# Mutating an antibody Fv against a Guyparkeria DUF3024 protein

The surface this antibody covers on the DUF3024 domain-containing protein from Guyparkeria is assembled from helices, strands and loops. Prolines, leucines and an isoleucine supply nonpolar surface, while arginines and acidic residues offer charges and hydrogen bonds. Every structure and binding effect described here is computed, and none has been measured.

Target sequence: MAWNELDRRRAERQVADFVESRRPPVALREQLDIGYRLDGREIELFEFRRSMRGHRIEEDFARLVYVMSRSVWKLYWKPSGARWRRYSPMPEAARLEALLQEIDEDPNACFFG

Starting Fv: VH: QVQLQESGPGLVKPSETLSLTCTVSGFSVSDSNWHWVRQAPGKGLEWLGVIMKLGGIFINTPFTSRLTISVDTSKNQFSLKLSSVTAADTAVYYCARFDEGEGYHWGQGTLVTVSS VL: EIVLTQSPDFQSVTPKEKVTITCRASQSVSKRLHWYQQKPDQSPKLLIKHASTLESGIPSRFSGSGSGTDFTLTINSLEAEDAATYYCQQDYTYSYTFGQGTKLEIK

Here is the predicted structure of the unmutated complex.
Amino acid sequence: MAWNELDRRRAERQVADFVESRRPPVALREQLDIGYRLDGREIELFEFRRSMRGHRIEEDFARLVYVMSRSVWKLYWKPSGARWRRYSPMPEAARLEALLQEIDEDPNACFFG
Amino acid sequence: QVQLQESGPGLVKPSETLSLTCTVSGFSVSDSNWHWVRQAPGKGLEWLGVIMKLGGIFINTPFTSRLTISVDTSKNQFSLKLSSVTAADTAVYYCARFDEGEGYHWGQGTLVTVSS
Amino acid sequence: EIVLTQSPDFQSVTPKEKVTITCRASQSVSKRLHWYQQKPDQSPKLLIKHASTLESGIPSRFSGSGSGTDFTLTINSLEAEDAATYYCQQDYTYSYTFGQGTKLEIK
């Protein structure tokens, strides 16, 4: 079960495109924005905002992990202040885009509210 | 059940600051996202901005230089100030809550007229 | 900025007929599109959230559909009390915008 540089670049392109589609208007991005981190086979989505005192606050809201032995992506979410929890409505999928679509639609208000 | 009520002067002179307060009943102002929306006579709805429960204020792009939103938790209120008003700012102003878990609620609206 | 364009702006309709109102977004809003009804001198009232979910207490003659950029509000058998202005609204990218509105009158 190979995870090569092409697979990594494809995954990064998919998540980068998703994040770009969800970002606030450019003029508002100094107040709130979203981003991603890719490390190995793990993707984390985070929200940045400024507190009323101007401090930068980052909060992770989604985690996607590729499991080589099963050839699937797993999806986790972070209930208010909690540790990562398996996203029970769709905990895994063979294709990253299926999980990104679930995050985008957010039918259970777990990622964007 | 939650209720929202706008209050403030109904008449404001051009170039002055429009100031409105929304009093929240039946829910803590610190626990939700609170919005201002306005509607000019005979026109559509225009979103002005939001103050979020986790901090952060989003102001609609046309208003970024002259609109501020604030909260007073001791009075369970949130407020809007719009500076340098003109006749184009004449509208019914609504406060509102848009929340997936707690629901969608609107105040009754208050007309603010900008006139000499 | 996401612009919502409704069609038609105005429609005069006969009771018991089917009415269709469309909303087009300038870019994808996924299913983050909501429909409101506003009667004269009243605050807006939520009808449909997330493109197709009927709000509690709203009659079943109202329905919504769509995803991405093209959305539809349908009133299957118009009643006299449905004379109102209807707005679509999106909250997909942390900003909120409304369509320009569609006014329905009863013949």

Residues are numbered sequentially along each chain, without an antibody numbering scheme. In the starting model, light-chain CDR-L3 lies against target Arg22, Pro24 and Pro25 and also reaches Leu32, Ile34, Glu47 and Asp104. Heavy-chain CDR-H2 meets target Gln31, Leu32 and Arg49. Each step makes one mutation in the current lead, the best design so far, and is compared with it.

## Step 1: heavy-chain Gly56→Thr

Gly56→Thr in CDR-H2 comes out far ahead in the prediction and becomes the current lead. Glycine only grazes target Arg50, whereas threonine rests against Gln31 and hydrogen-bonds to the Arg50 backbone. Elsewhere, heavy-chain Met52 gains contact with target Leu32 and light-chain Lys31 with target Glu105, while heavy-chain Leu54 leaves target Arg49. A small polar side chain probably fills unused space and helps settle the loop.

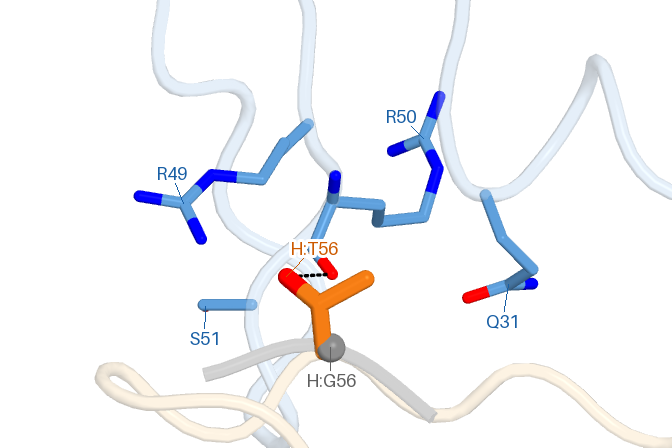
Heavy-chain Gly56→Thr, with the old residue in gray, the new one in orange and target Gln31, Arg49, Arg50 and Ser51 in blue. These views use one predicted model apiece and draw its polar contacts as dashes; only those that persist from model to model count as bonds in the text.

## Step 2: light-chain Tyr92→Trp

Computed binding goes down sharply with Tyr92→Trp in CDR-L3, so tyrosine stays. It lies against target Arg22 and Asp104, hydrogen-bonds to Asp104, and bonds through its backbone to Arg22. The tryptophan variant cannot be placed reliably. Its larger ring lacks a hydroxyl and may be unable to reproduce this combination of packing and bonding.

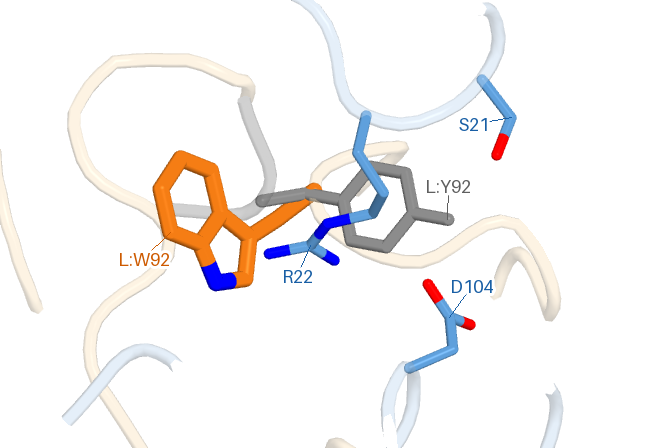
Light-chain Tyr92→Trp beside target Ser21, Arg22 and Asp104.

## Step 3: heavy-chain Thr56→Val

Thr56→Val is predicted to be tolerated, with binding about unchanged, and the current lead keeps threonine. Valine has a similar shape but a methyl in place of the hydroxyl. It loses the bond to the target Arg50 backbone, keeps Gln31 and adds Leu32. Heavy-chain Phe58 meanwhile shifts from target Gln31 and Leu32 to Pro25. New nonpolar contact may compensate for the lost bond.

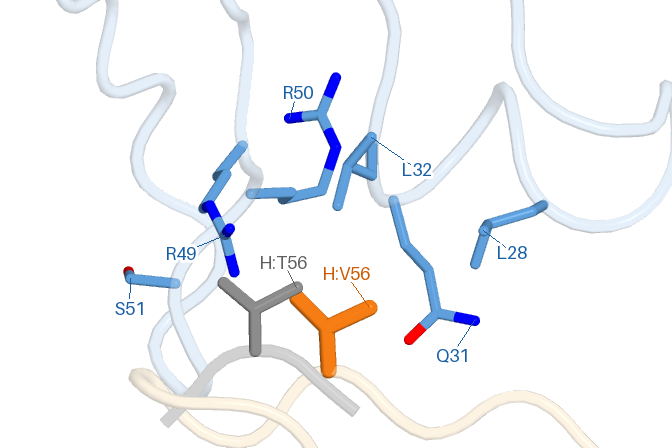
Heavy-chain Thr56→Val among target Leu28, Gln31, Leu32, Arg49 and Arg50.

## Step 4: light-chain Ser95→Met

Ser95→Met in CDR-L3 is expected to hurt badly and is dropped. Serine sits against target Pro25, while the methionine variant has no dependable bound model. A long side chain plausibly finds too little room beside the rigid proline ring.

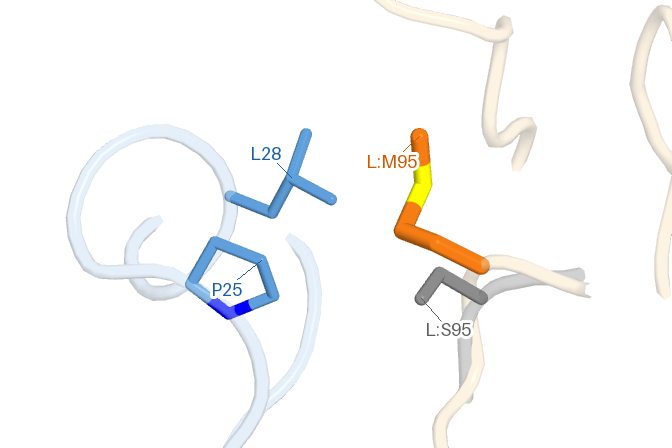
Light-chain Ser95→Met near target Pro25 and Leu28.

## Step 5: light-chain Ser30→Thr

With Ser30→Thr in CDR-L1, the Fv is predicted to bind much more weakly, and serine remains. Serine hydrogen-bonds to target Asp104. Threonine could in principle do likewise, but the variant's placement is uncertain. Its extra methyl might disturb the geometry, though the contacts do not explain so large a loss.

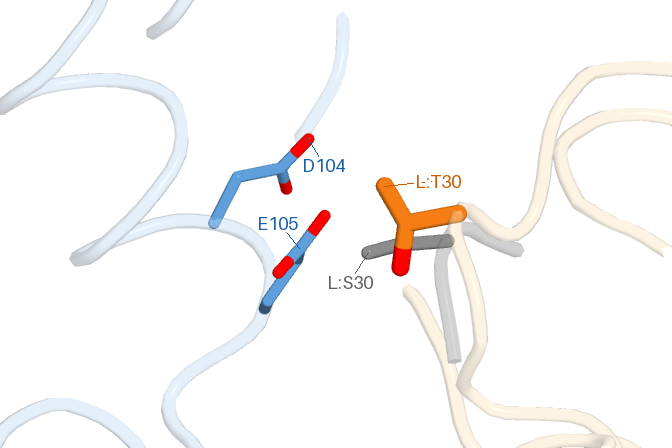
Light-chain Ser30→Thr next to target Asp104 and Glu105.

## Step 6: heavy-chain Glu100→Val

Glu100→Val in CDR-H3 is predicted to be advantageous and joins heavy-chain Thr56 in the current lead. Glutamate touches target Ala109 and Gly113 without forming a salt bridge, and valine touches just Ala109 in this model. Since no contact is added, the benefit may come from removing a charge that is costly to shield from water against a small nonpolar residue.

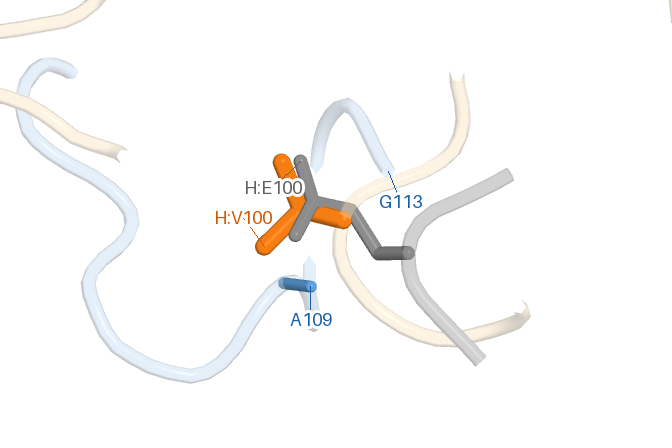
Heavy-chain Glu100→Val with target Ala109 and Gly113.

## Step 7: light-chain Tyr94→Asp

Tyr94→Asp in CDR-L3 falls far behind in the prediction and is not kept. Tyrosine nestles against target Pro24, Leu32 and Ile34 and hydrogen-bonds to Glu47. No trustworthy complex emerges for aspartate. It would presumably leave the nonpolar patch uncovered and bring a negative charge toward Glu47.

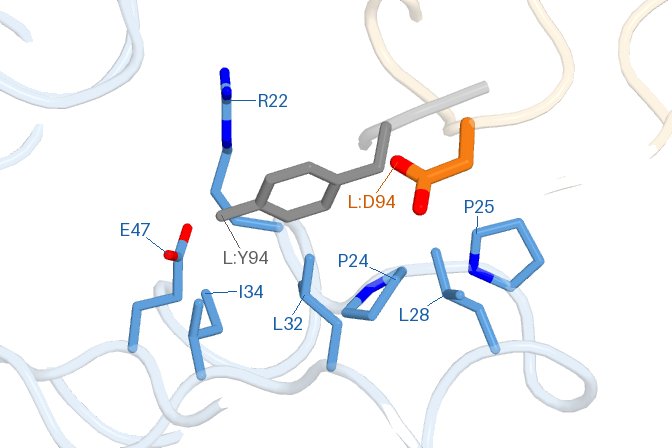
Light-chain Tyr94→Asp, overlaid on the earlier design's pose, with target Pro24, Leu32, Ile34 and Glu47.

## Step 8: light-chain Tyr94→Leu

Tyr94→Leu is predicted to be severely damaging, leaving the current lead unchanged. The modelled antibody docks differently, with leucine against target Phe18 and Asp104 and its backbone bonded to Asp104. All of tyrosine's contacts, including the bond to target Glu47, are gone. Nonpolar character alone seems insufficient to hold the original site.

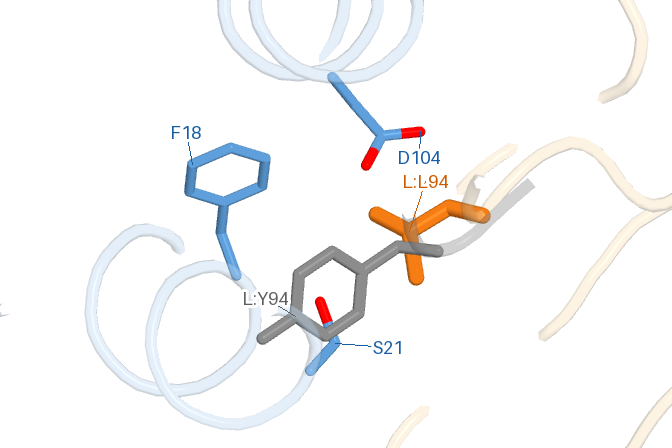
Light-chain Tyr94→Leu, with the old binder overlaid on the new pose, near target Phe18, Ser21 and Asp104.

## Step 9: light-chain Thr93→Glu

Thr93→Glu in CDR-L3 sends computed binding steeply down and is discarded. In the current lead, threonine lies along target Arg22 and Arg23. Glutamate might look like a natural partner for arginines, yet the variant yields no reliable arrangement. The position may need compact packing more than an opposite charge, since a salt bridge requires suitable geometry.

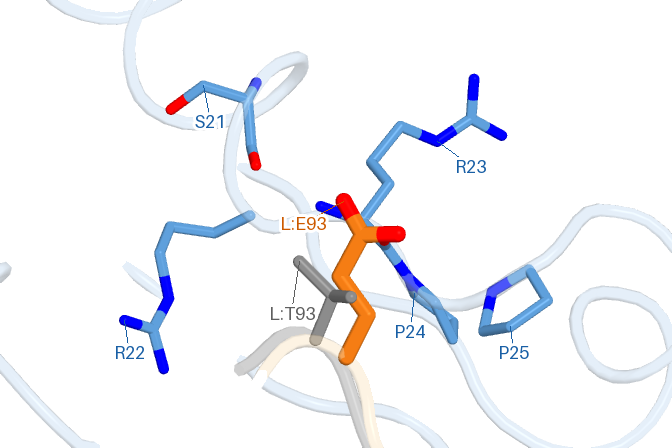
Light-chain Thr93→Glu, superimposed on the earlier design's pose, alongside target Ser21 through Pro25.

## Step 10: light-chain Tyr94→Trp

The Tyr94→Trp variant is predicted to bind far more weakly, so tyrosine is retained. How it would sit on the target is unresolved. Tryptophan is aromatic, but its fused rings may not fit against target Pro24, Leu32 and Ile34 while also offering Glu47 a hydrogen bond. Together with aspartate and leucine, it suggests that this site prefers tyrosine's particular shape and polar tip.

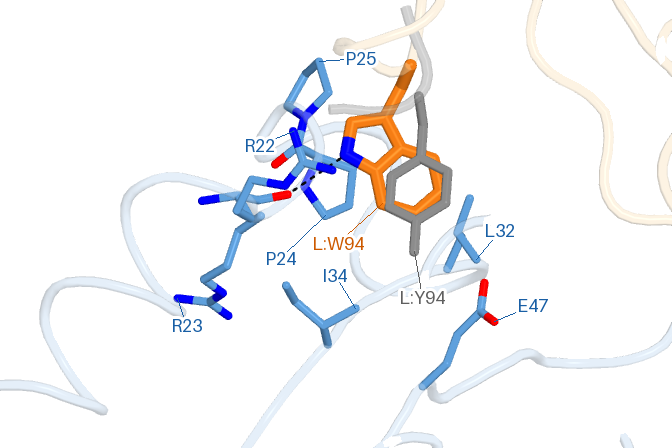
Light-chain Tyr94→Trp amid target Pro24, Leu32, Ile34 and Glu47.

## Step 11: light-chain Tyr92→Val

Tyr92→Val is expected to hurt greatly and goes no further. Tyrosine spans target Arg22 and Asp104 and hydrogen-bonds to the latter. The valine variant has no well-defined binding position. Its short side chain cannot form that bond and probably cannot reach both residues.

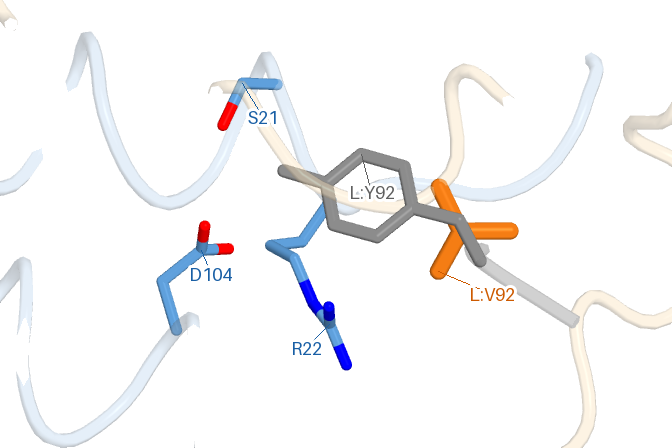
Light-chain Tyr92→Val with target Ser21, Arg22 and Asp104.

## Step 12: heavy-chain Thr56→Leu

Thr56→Leu comes out behind in the prediction, and threonine stays. In the model of the current lead, threonine's contact is with target Gln31. Leucine keeps it and adds Leu32, but light-chain Tyr94 loses touch with target Ile34. Because the smaller valine is tolerated, bulk is a likelier cause than the missing hydroxyl.

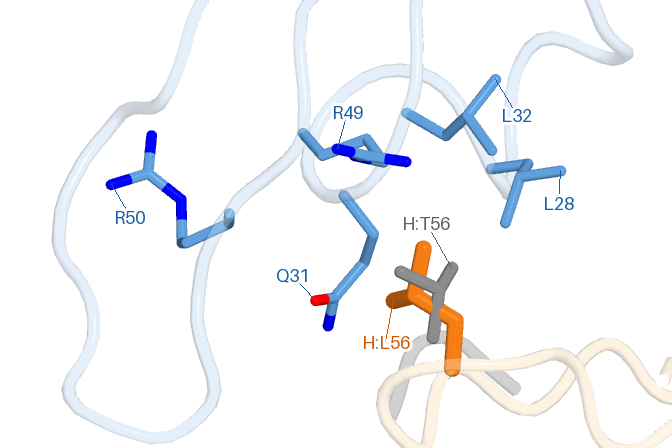
Heavy-chain Thr56→Leu near target Gln31, Leu32, Arg49 and Arg50.

## Step 13: heavy-chain Met52→Gln

Computed binding drops a long way with Met52→Gln in CDR-H2, which is set aside. Methionine leans on target Leu32, whereas glutamine hydrogen-bonds to target Arg49 instead. The side chains are similar in length, so polarity is the likely problem. A hydrogen bond that competes with water may not repay the loss of nonpolar packing.

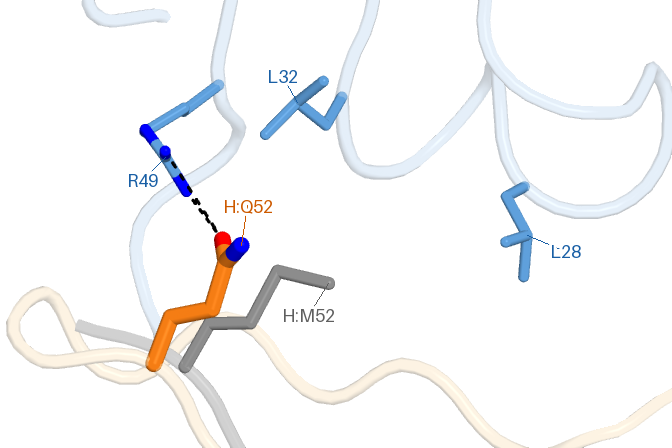
Heavy-chain Met52→Gln beside target Leu28, Leu32 and Arg49.

## Step 14: light-chain Thr93→Ile

Thr93→Ile is predicted to be damaging and is not carried forward. Isoleucine keeps threonine's contact with target Arg22 but loses Arg23. Light-chain Arg32 gains a salt bridge to target Asp106, while light-chain Tyr94 comes away from target Ile34. Like glutamate, isoleucine is larger than threonine, and it may nudge CDR-L3 enough to outweigh the new charge pair.

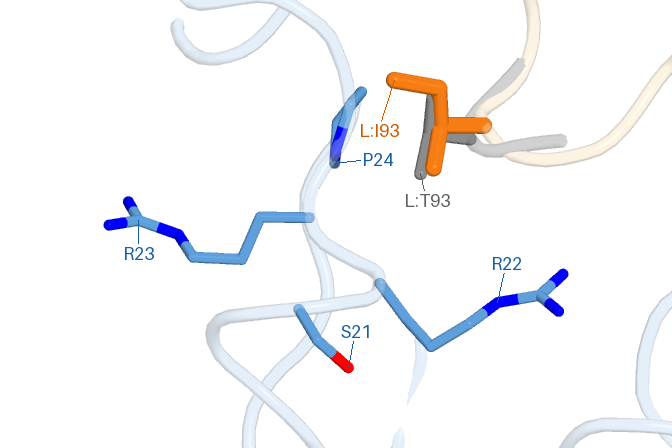
Light-chain Thr93→Ile alongside target Ser21, Arg22, Arg23 and Pro24.

## Step 15: light-chain Tyr92→Leu

The prediction puts Tyr92→Leu far behind, and the current lead stands. No convincing placement is found for the variant. Leucine offers neither a flat ring to lay against target Arg22 nor a hydroxyl for Asp104. With tryptophan and valine also faring poorly, tyrosine's combination of features appears important, although these mutations do not separate ring from hydroxyl.

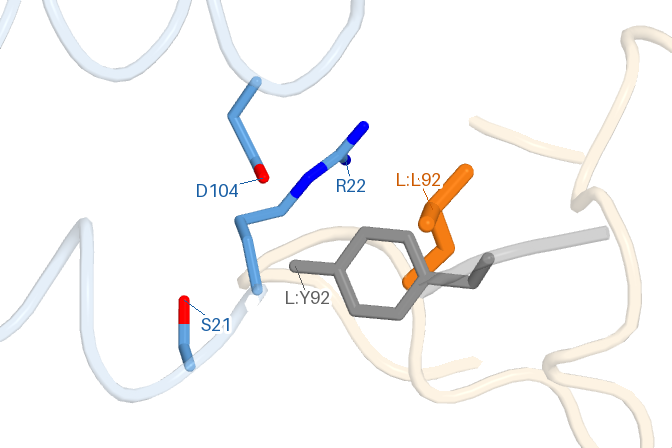
Light-chain Tyr92→Leu next to target Ser21, Arg22 and Asp104.

## Step 16: heavy-chain Phe58→Leu

With Phe58→Leu in CDR-H2, the Fv is predicted to bind more tightly, and the mutation enters the current lead. Phenylalanine at this stage touches only target Leu28, while leucine meets both Leu28 and Leu32. A smaller, branched side chain may mesh with these leucines more readily than a rigid ring does.

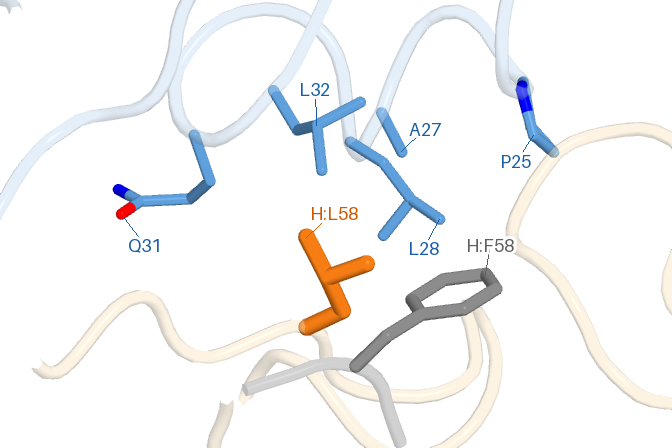
Heavy-chain Phe58→Leu among target Pro25, Leu28, Gln31 and Leu32.

## Step 17: light-chain Ser30→Arg

Ser30→Arg is expected to hurt, so serine is kept. Arginine replaces serine's hydrogen bond to target Asp104 with packing and a salt bridge. However, light-chain Tyr92 loses its backbone bond to target Arg22, and light-chain Thr93 loses target Arg23. Accommodating the long side chain seems to cost CDR-L3 more than the salt bridge returns.

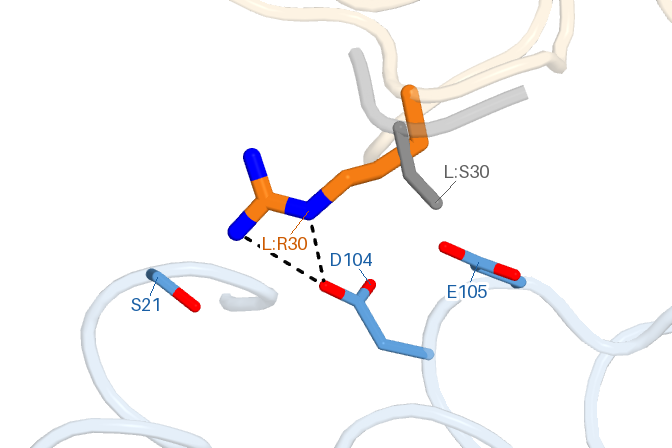
Light-chain Ser30→Arg near target Ser21, Asp104 and Glu105.

## Step 18: heavy-chain Thr56→His

Thr56→His is predicted to be highly damaging and is rejected. In the current lead, threonine touches target Gln31 and Arg49 and bonds to the Arg50 backbone. Histidine instead meets target Leu32 and Arg49 and hydrogen-bonds to Glu47 and Arg49.

The changes spread across the interface. Heavy-chain Ile59 gains a backbone bond to target Gln31, heavy-chain Thr61 reaches target Ala27, and light-chain Tyr94 reaches target Phe112. In exchange, heavy-chain Met52 leaves target Leu32, heavy-chain Leu58 leaves target Leu28, and heavy-chain Leu54 loses its backbone-to-backbone bond with the target's own Met52. The ring probably displaces CDR-H2, and the new contacts do not appear to make up for those lost.

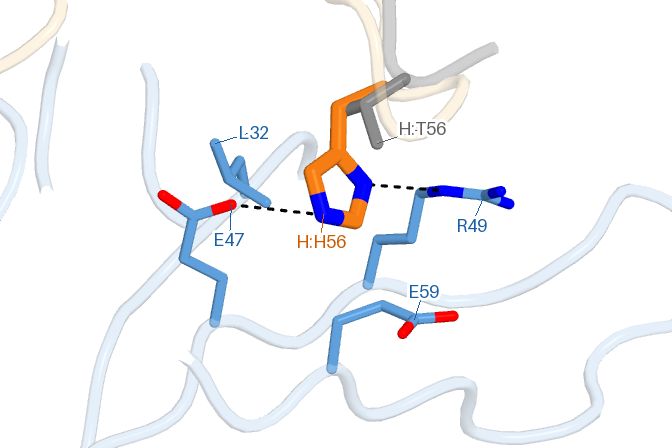
Heavy-chain Thr56→His, with the old binder superimposed on the new pose, beside target Leu32, Glu47, Arg49 and Glu59.

## The final design: heavy-chain Gly56→Thr, Phe58→Leu and Glu100→Val

The highest-ranked variant carries these three heavy-chain mutations and an unchanged light chain. It comes out far ahead of the starting Fv in the prediction, and its interface is modelled with confidence.

Final Fv: VH: QVQLQESGPGLVKPSETLSLTCTVSGFSVSDSNWHWVRQAPGKGLEWLGVIMKLGTILINTPFTSRLTISVDTSKNQFSLKLSSVTAADTAVYYCARFDVGEGYHWGQGTLVTVSS VL: EIVLTQSPDFQSVTPKEKVTITCRASQSVSKRLHWYQQKPDQSPKLLIKHASTLESGIPSRFSGSGSGTDFTLTINSLEAEDAATYYCQQDYTYSYTFGQGTKLEIK

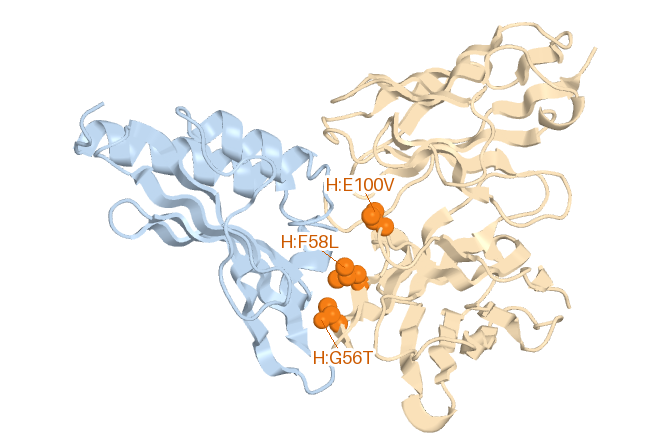
The whole final complex, with the target in pale blue, the binder in pale orange and heavy-chain Thr56, Leu58 and Val100 as orange spheres.

## What this target wants from a binder

On the light chain, the predictions favor two tyrosines that combine packing with hydrogen bonding: Tyr92 against target Arg22 and Asp104, and Tyr94 across target Pro24, Leu32 and Ile34 with a bond to Glu47. Around them, small hydroxyl-bearing residues do best, with light-chain Ser30 at target Asp104, light-chain Thr93 along target Arg22 and Arg23, and light-chain Ser95 at target Pro25.

On the heavy chain, the predictions favor nonpolar side chains of moderate size: Met52 against target Leu32, Leu58 against target Leu28 and Leu32, and Val100 against target Ala109 and, in the final model, Gly113. Heavy-chain position 56, beside target Gln31, suits a compact, beta-branched residue, with threonine and valine about equal.

The models argue against replacing either tyrosine, enlarging the small light-chain residues, putting leucine or histidine at heavy-chain position 56, or setting polar groups against the nonpolar patches. An added hydrogen bond or salt bridge is not expected to help here if it displaces the packing around it.